# Mutating a nanobody against a Bacteroidota DUF1330 protein

The starting design is a 121-residue nanobody (VHH), modelled with all three CDR loops against a largely helical patch of its target, a DUF1330 domain-containing protein from Bacteroidota.

Target sequence: MAITLMVSIKVEDFAKWKAAFDAAASMREKMGIKILGIFQEVVDERSVSLISEYPSLEVAKAILASPEWEAAQQKAGVIGGFQVTYFNKVQ

Starting nanobody: QVQLVESGGRLVQTGGSLRLSCAASGDTSSIFAMGWFRQAPGKEREFVAAIILDFSAAYYADSVAGRFTISRDNAKNTVALQMNSLKPEDTAIYYCAASPRVDLESADSYWGQGTQVTVSS

Predicted starting complex, target first:
């Protein structure tokens, strides 16, 4: 059952982060991850929120707990603010 | 094309342990995820465990969580399933699966021939 995630992060540089994010598109396709939206805070462009859909809660939790995923976030310039919320889509 | 060969299935006593292995050969660079399914007589095939290879990220069916561990050997295209605290209801043919995507039951998934695990009382 597909699960919706909201991820909020702080990045050191948005253009660097966005380039890394775009370069990972084929990896997201293999994982079955759909990006529903990418948002920047109105004042601080380095505060970024993503809404995405993962194929299941189990897959999402397994990926986000992995050291490889953490390393990719650090390499992309994620420096903090990491909050993850899992949602059931109702509409 | 990818070929999968399972090994390690045998008869064990309740409470015992067993390690299954699955060796992949062929065009293995396309494999994104590998895992195990099982089918008991008269029942539908069910998911057991999977690992997303690039992330070494493992997940399990509720019925085996805490008892089974899936792992990979990075030096070989091999995944293993360590099965501890075995129960009679774990009796089944265990199938290895590999896929170019996270969905192991997609049309482009590869399957092994299966290995029999029997857990006696």
């Amino acid at each position: 059952m597909a699960i919706t995630l909201m991820v909020s992060i702080k990045v050191e540089d948005f253009a660097k982060w966005k380039a890394a994010f775009d370069a990972a598109a084929s990896m997201r396709e293999k994982m079955g991850i759909k990006i529903l939206g990418i948002f920047q805070e109105v004042v601080d462009e380095r505060s970024v929120s993503l809404i995405s859909e993962y194929p299941s809660l189990e897959v999402a939790k397994a990926i986000l707990a992995s050291p490889e995923w953490e390393a990719a976030q650090q390499k992309a310039g994620v420096i903090g603010g990491f909050q993850v919320t899992y949602f059931n889509k109702v509409q | 094309q990818v070929q999968l060969v399972e090994s390690g299935g045998r008869l064990v006593q309740t409470g015992g342990s067993l390690r299954l292995s699955c060796a992949a050969s062929g065009d293995t660079s396309s494999i994104f995820a590998m895992g195990w399914f099982r089918q008991a007589p008269g029942k539908e095939r069910e998911f057991v465990a999977a690992i997303i290879l690039d992330f070494s990220a493992a997940y399990y069916a509720d019925s085996v969580a805490g008892r089974f561990t899936i792992s990979r050997d990075n030096a070989k295209n091999t995944v293993a399933l360590q099965m501890n605290s075995l129960k009679p209801e774990d009796t089944a043919i265990y199938y290895c699966a590999a896929s170019p995507r996270v969905d192991l039951e997609s049309a482009d998934s590869y399957w092994g021939q299966g290995t029999q695990v029997t857990v006696s009382s």

Residues are numbered sequentially along each chain, without an antibody numbering scheme. Every structure and every change in binding described here is computed, not measured.

In CDR1, the binder's F32 rests against target M27, K30 and M31. In CDR2, I52 meets target I63, while F55 reaches target M27, M31, I63, S66, E68 and W69. Further along, binder A57 sits against target A62, and binder Y59 covers target E58, V59 and A62. In CDR3, R101 lies along target K30, and V102 makes a backbone-to-backbone hydrogen bond with that lysine while touching target M31 and V59.

Each round mutates the best design so far, called the incumbent, and is judged against it. Mutations always refer to the binder.

## Round 1: A57Y

A57Y, in CDR2, comes out far behind in the prediction. The alanine's methyl group sits against target A62, whereas with tyrosine the model finds no reliable arrangement of the complex. A large ring probably lacks room so close to the target helix. The starting design remains the incumbent.

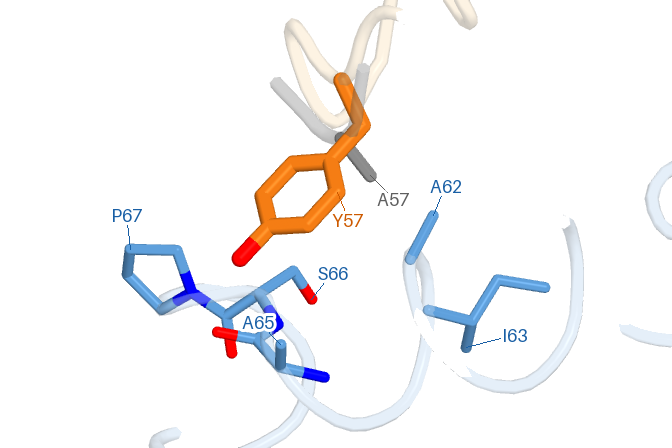
A57Y beside target A62, I63, A65, S66 and P67, with the old side chain gray, the new one orange and target residues blue. The close-ups each come from a single predicted structure, whose polar contacts are dashed; the text goes by what most predictions agree on, which may be fewer bonds.

## Round 2: S30D

Predicted binding is essentially unchanged by S30D. Neither serine nor aspartate at this CDR1 position makes a lasting contact with the target, so the added charge seems to have no partner. The serine stays.

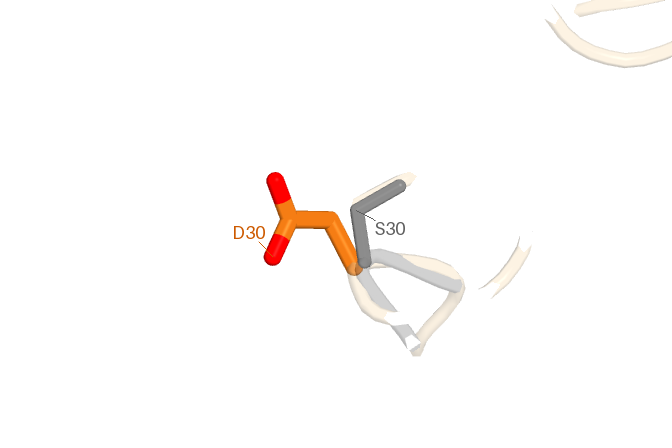
S30D, with no target residue near enough to be drawn.

## Round 3: F55L

F55L is predicted to strengthen binding greatly. Leucine gives up the ring's contact with target M27 but keeps M31, I63, E68 and W69, and its backbone now forms a hydrogen bond to target S66. A smaller, still hydrophobic side chain may let CDR2 settle into the position this bond needs. The variant becomes the incumbent.

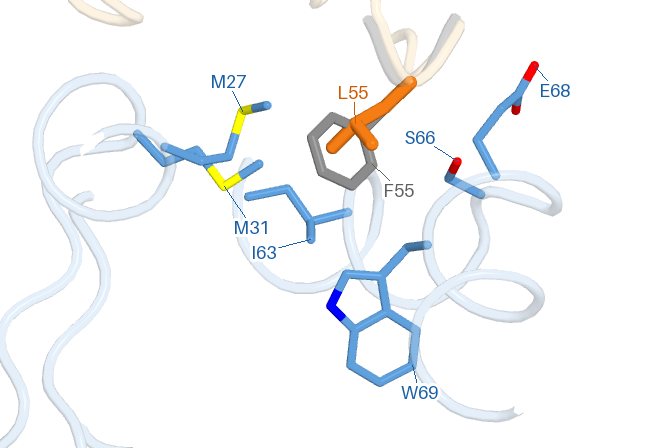
F55L among target M27, M31, I63, S66, E68 and W69.

## Round 4: A33S and D54E

Together, A33S and D54E come out ahead in the prediction. Position 33 in CDR1 has no persistent target contact before or after, and position 54 in CDR2 only grazes target M27 and E68 with either acid. The contacts therefore do not explain the gain, and neither mutation can be credited alone. Both are carried forward.

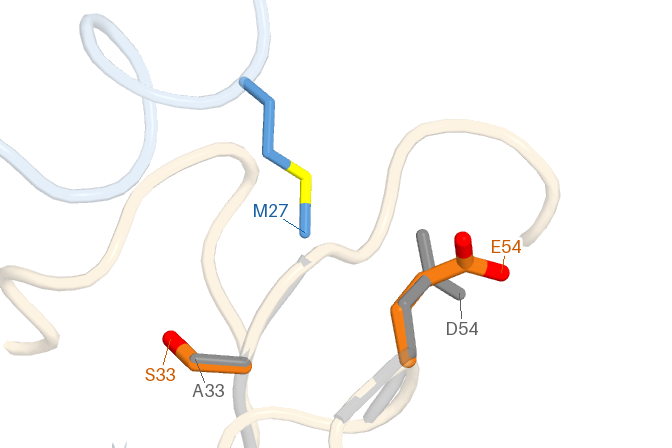
D54E and A33S, shown with target M27.

## Round 5: A57L

With A57L, predicted binding weakens sharply. The alanine's contact with target A62 gives way to a complex the model cannot place with confidence. Leucine is nonpolar and smaller than tyrosine, yet it fares similarly, which suggests that space is the constraint. Alanine is kept.

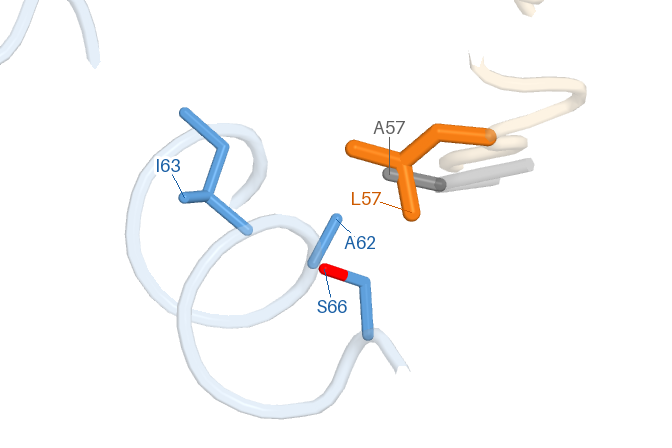
A57L next to target A62, I63 and S66.

## Round 6: L55D and R101G

The pair L55D and R101G falls far behind in the prediction, and no dependable pose emerges. In the incumbent, L55 lies against target M31, I63 and W69 and bonds to S66, while R101 only brushes target K30. Burying a charge among hydrophobic residues is usually costly, and glycine could loosen CDR3. Either might be responsible, and both are discarded.

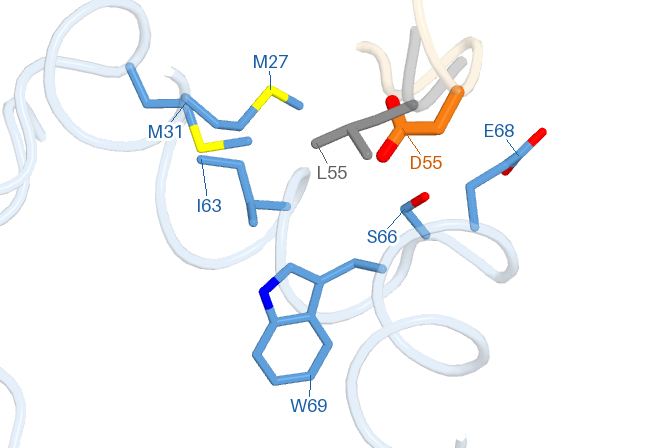
L55D, with the variant laid onto the earlier design's pose, among target M27, M31, I63, S66, E68 and W69.

## Round 7: I52Y and A58S

Combining I52Y with A58S in CDR2 is predicted to weaken binding severely. Beforehand, I52 presses on target I63 and binder A58 lightly touches target A62; afterwards, the model has no trustworthy placement. Crowding by tyrosine is plausible, though its effect cannot be separated from the serine's. The incumbent stands.

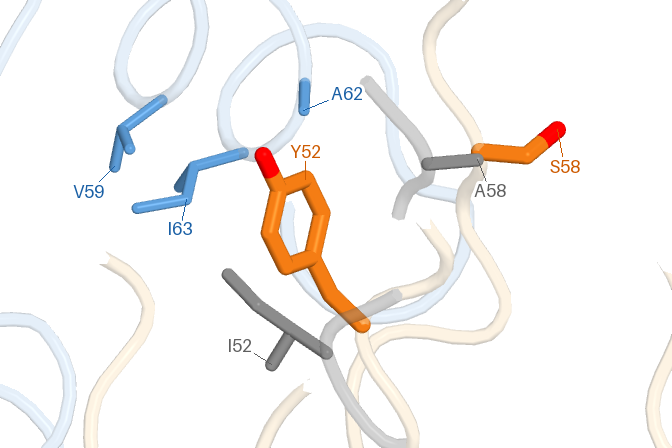
I52Y and A58S near target V59, A62 and I63.

## Round 8: L55F

Restoring phenylalanine with L55F puts the design far behind in the prediction. The ring reaches target M27 and E68 and retains M31 and W69, but the I63 contact and the backbone hydrogen bond to S66 disappear. This mirrors round 3 and supports the inference that leucine lets the loop sit better. L55 stays.

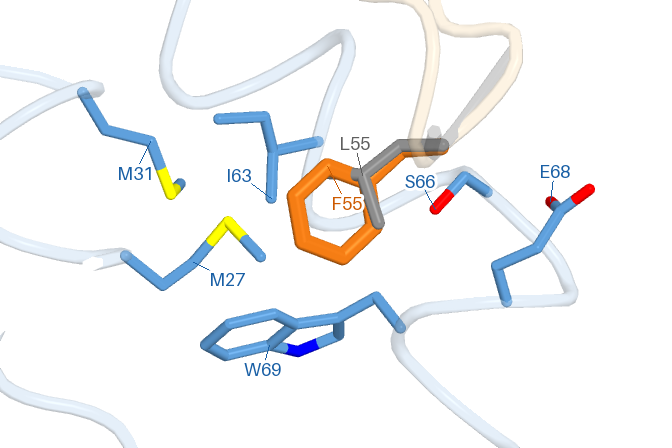
L55F surrounded by target M27, M31, I63, S66, E68 and W69.

## Round 9: F32L

F32L is predicted to weaken binding by a wide margin. Phenylalanine spans target M27, K30 and M31, whereas leucine no longer reaches M27. Aromatic rings pair well with methionine, and the broader side chain seems necessary to cover this stretch of helix. The swap favored at position 55 thus does not transfer to CDR1, and F32 is retained.

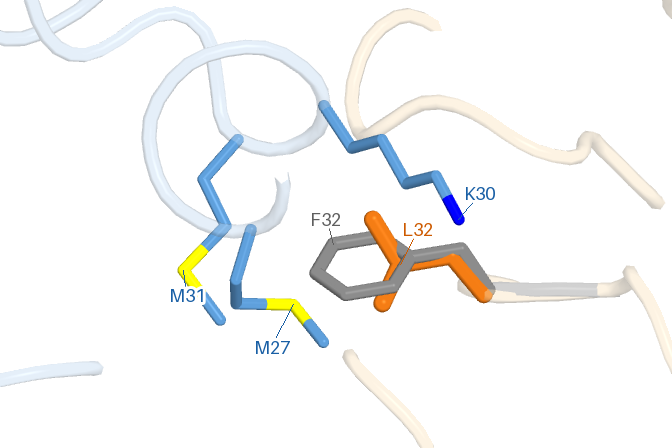
F32L against target M27, K30 and M31.

## Round 10: E54Y

The prediction places E54Y far behind the incumbent. Tyrosine makes firmer contact with target M27 than the glutamate, which only skims M27 and E68. However, the binder's neighboring L55 loses both its hydrogen bond to target S66 and its contact with target W69. The ring appears to gain its contact by displacing the loop, and it is not adopted.

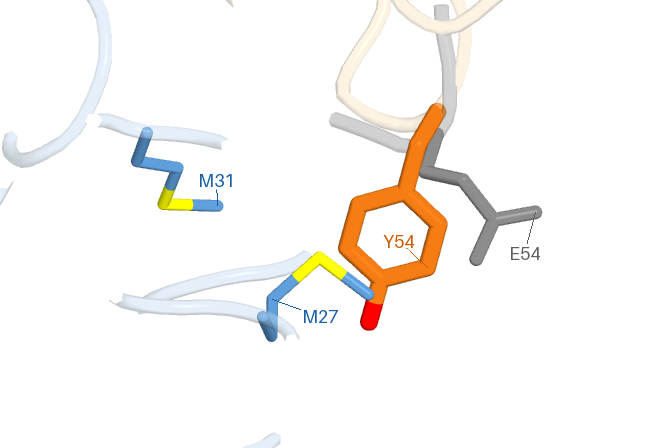
E54Y beside target M27 and M31.

## Round 11: Y59W

Y59W, at the end of CDR2, is predicted to strengthen binding. Tyrosine touches target E58, V59 and A62, and tryptophan keeps E58 and V59 while letting go of A62. Its wider ring may cover the valine and the glutamate's carbon chain more fully, though the contacts alone do not establish this. The variant becomes the incumbent, and in its model binder E54 and L55 both rest on target M27.

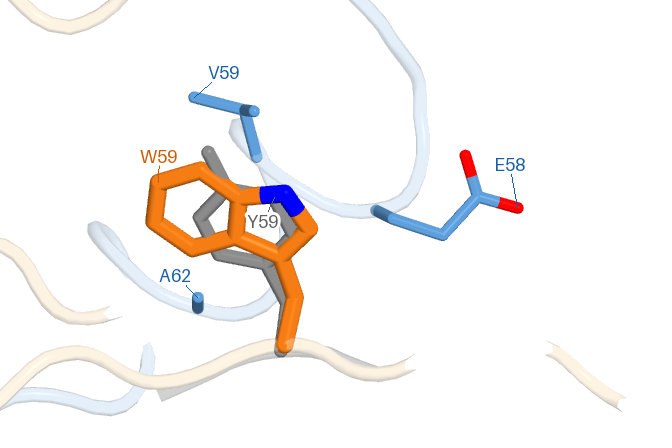
Y59W over target E58, V59 and A62.

## Round 12: A57G and R101Y

A57G with R101Y comes out a long way behind in the prediction. Glycine scarcely reaches target A62, while tyrosine keeps the arginine's contact with target K30 and adds target E29. Elsewhere, binder E54 and L55 leave target M27, and the bond from L55 to target S66 is lost. CDR2 seems less well seated, but either mutation could be the cause. Neither is kept.

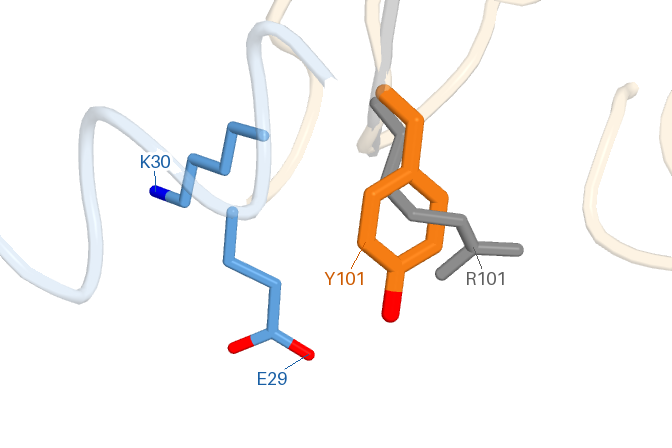
R101Y alongside target E29 and K30.

## Round 13: A58E

A58E is predicted to weaken binding. Alanine and glutamate alike make only glancing contact with target A62, but the mutation costs binder L55 its contact with target M27. The new charge finds no evident partner and may nudge the loop. The binder keeps its alanine.

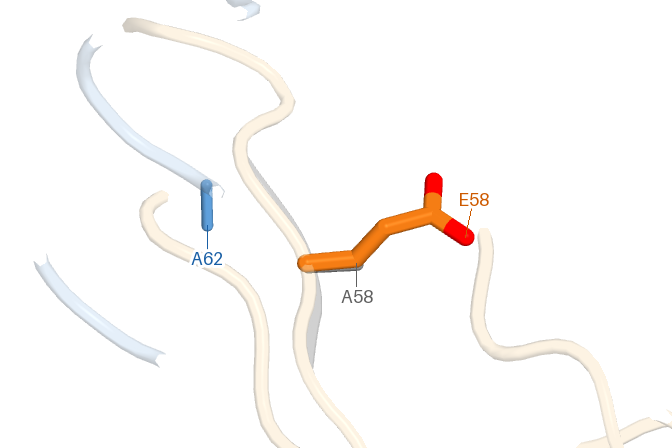
A58E near target A62.

## Round 14: E54N

A large predicted loss of binding follows E54N. Glutamate leans on target M27, whereas the shorter, neutral asparagine holds no steady contact and the pose shifts. Binder L55 also loses target M27, I63 and the hydrogen bond to S66. As in round 10, position 54 seems to matter through how it positions its neighbor. E54 remains.

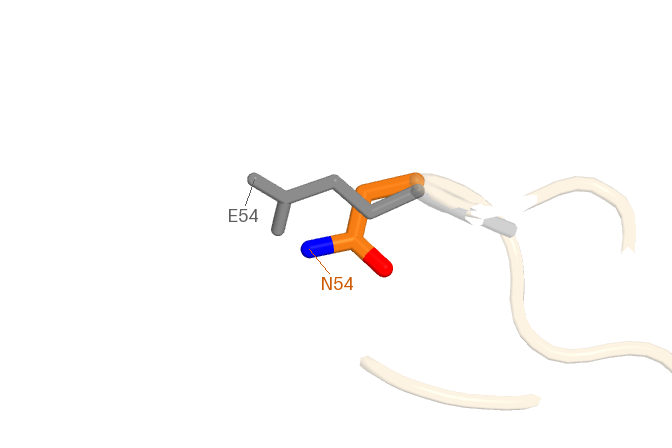
E54N, with the old binder laid onto the new pose and no target residue close enough to draw.

## Round 15: E54K and L55F

E54K and L55F together land far behind in the prediction, with no convincing model of the complex. The first reverses the charge of a residue resting on target M27, and the second replaces the leucine nested among the target's hydrophobic side chains. L55F was already unfavorable alone, so little can be concluded about lysine. The incumbent is unchanged.

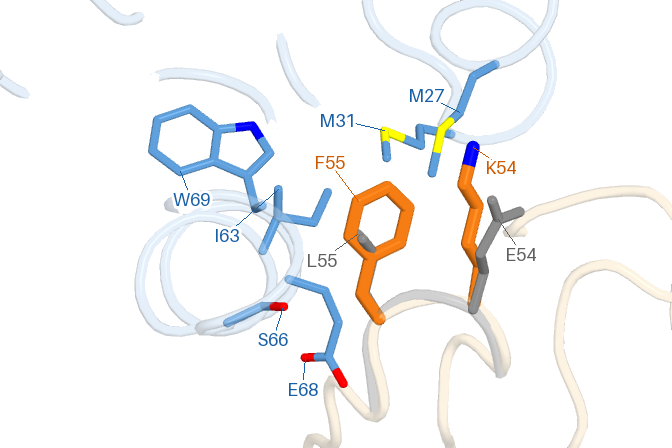
L55F and E54K, with the variant laid onto the earlier design's pose, near target M27, M31, I63, S66, E68 and W69.

## Round 16: A57I

A57I is predicted to weaken binding markedly. Isoleucine extends beyond target A62 to I63 and S66, but binder I52 loses target I63, and binder E54 and L55 lose target M27. The branched side chain probably props CDR2 away from the surface, consistent with tyrosine and leucine here. A57 is retained.

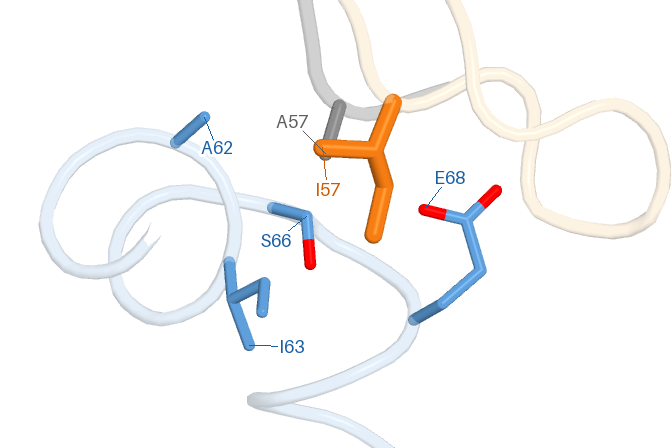
A57I beside target A62, I63, S66 and E68.

## Round 17: F32T and L55V

In the prediction, F32T with L55V trails far behind. Threonine retains only target K30, and valine only target E68, without the hydrogen bond to S66. Binder I52 gains target M31 and binder A57 gains target I63, but W59 loses target E58 and R101 loses target K30. Shrinking both side chains likely leaves the hydrophobic patch poorly covered, though their shares cannot be separated. Neither is carried forward.

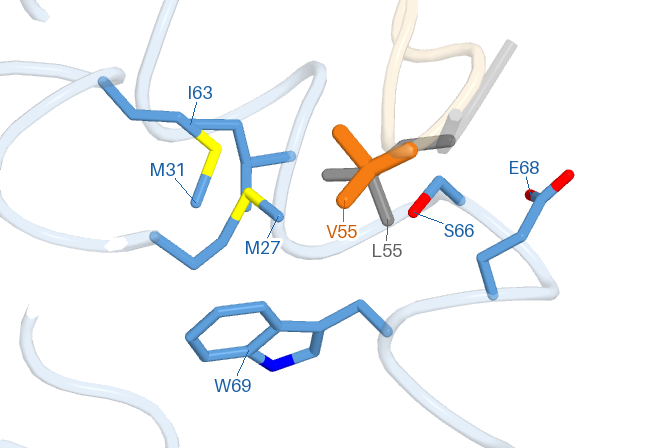
L55V among target M27, M31, I63, S66, E68 and W69.

## The final design

The best design is the incumbent from round 11, carrying A33S, D54E, F55L and Y59W. It comes out far ahead of the start in the prediction, with a confidently modelled interface.

Final nanobody: QVQLVESGGRLVQTGGSLRLSCAASGDTSSIFSMGWFRQAPGKEREFVAAIILELSAAWYADSVAGRFTISRDNAKNTVALQMNSLKPEDTAIYYCAASPRVDLESADSYWGQGTQVTVSS

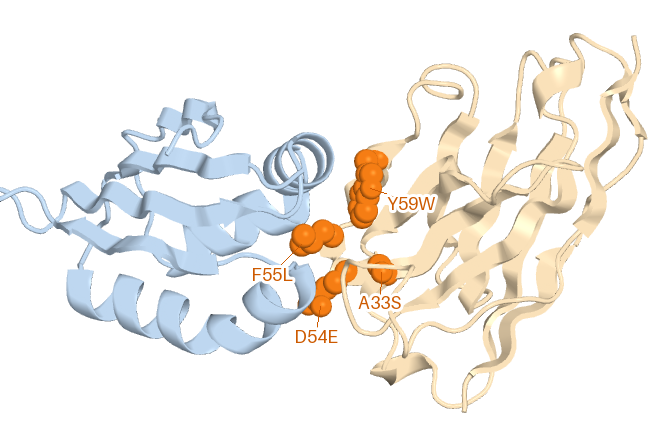
The whole final complex, with the target pale blue, the binder pale orange and side chains that differ from the start as orange spheres.

## What this target wants from a binder

The predictions favor close hydrophobic coverage of target M27, M31, I63 and W69. On the binder, that means leucine rather than phenylalanine at 55, with its backbone bonded to target S66, and phenylalanine rather than leucine at 32, spanning target M27, K30 and M31.

Around this center, the models prefer tryptophan to tyrosine at binder position 59, over target E58 and V59, and a small alanine at 57, facing target A62. Glutamate at binder position 54 does better than tyrosine or asparagine, although its gain over aspartate came only together with A33S. Binder I52 against target I63, R101 along target K30, and V102 with its backbone bond to K30 complete the interface, but none was varied alone.

The predictions argue against bulk at binder position 57, glutamate at 58, and mutations that add a local contact while unsettling CDR2. A new contact is best judged by whether the binder's L55 keeps its place and its hydrogen bond to target S66.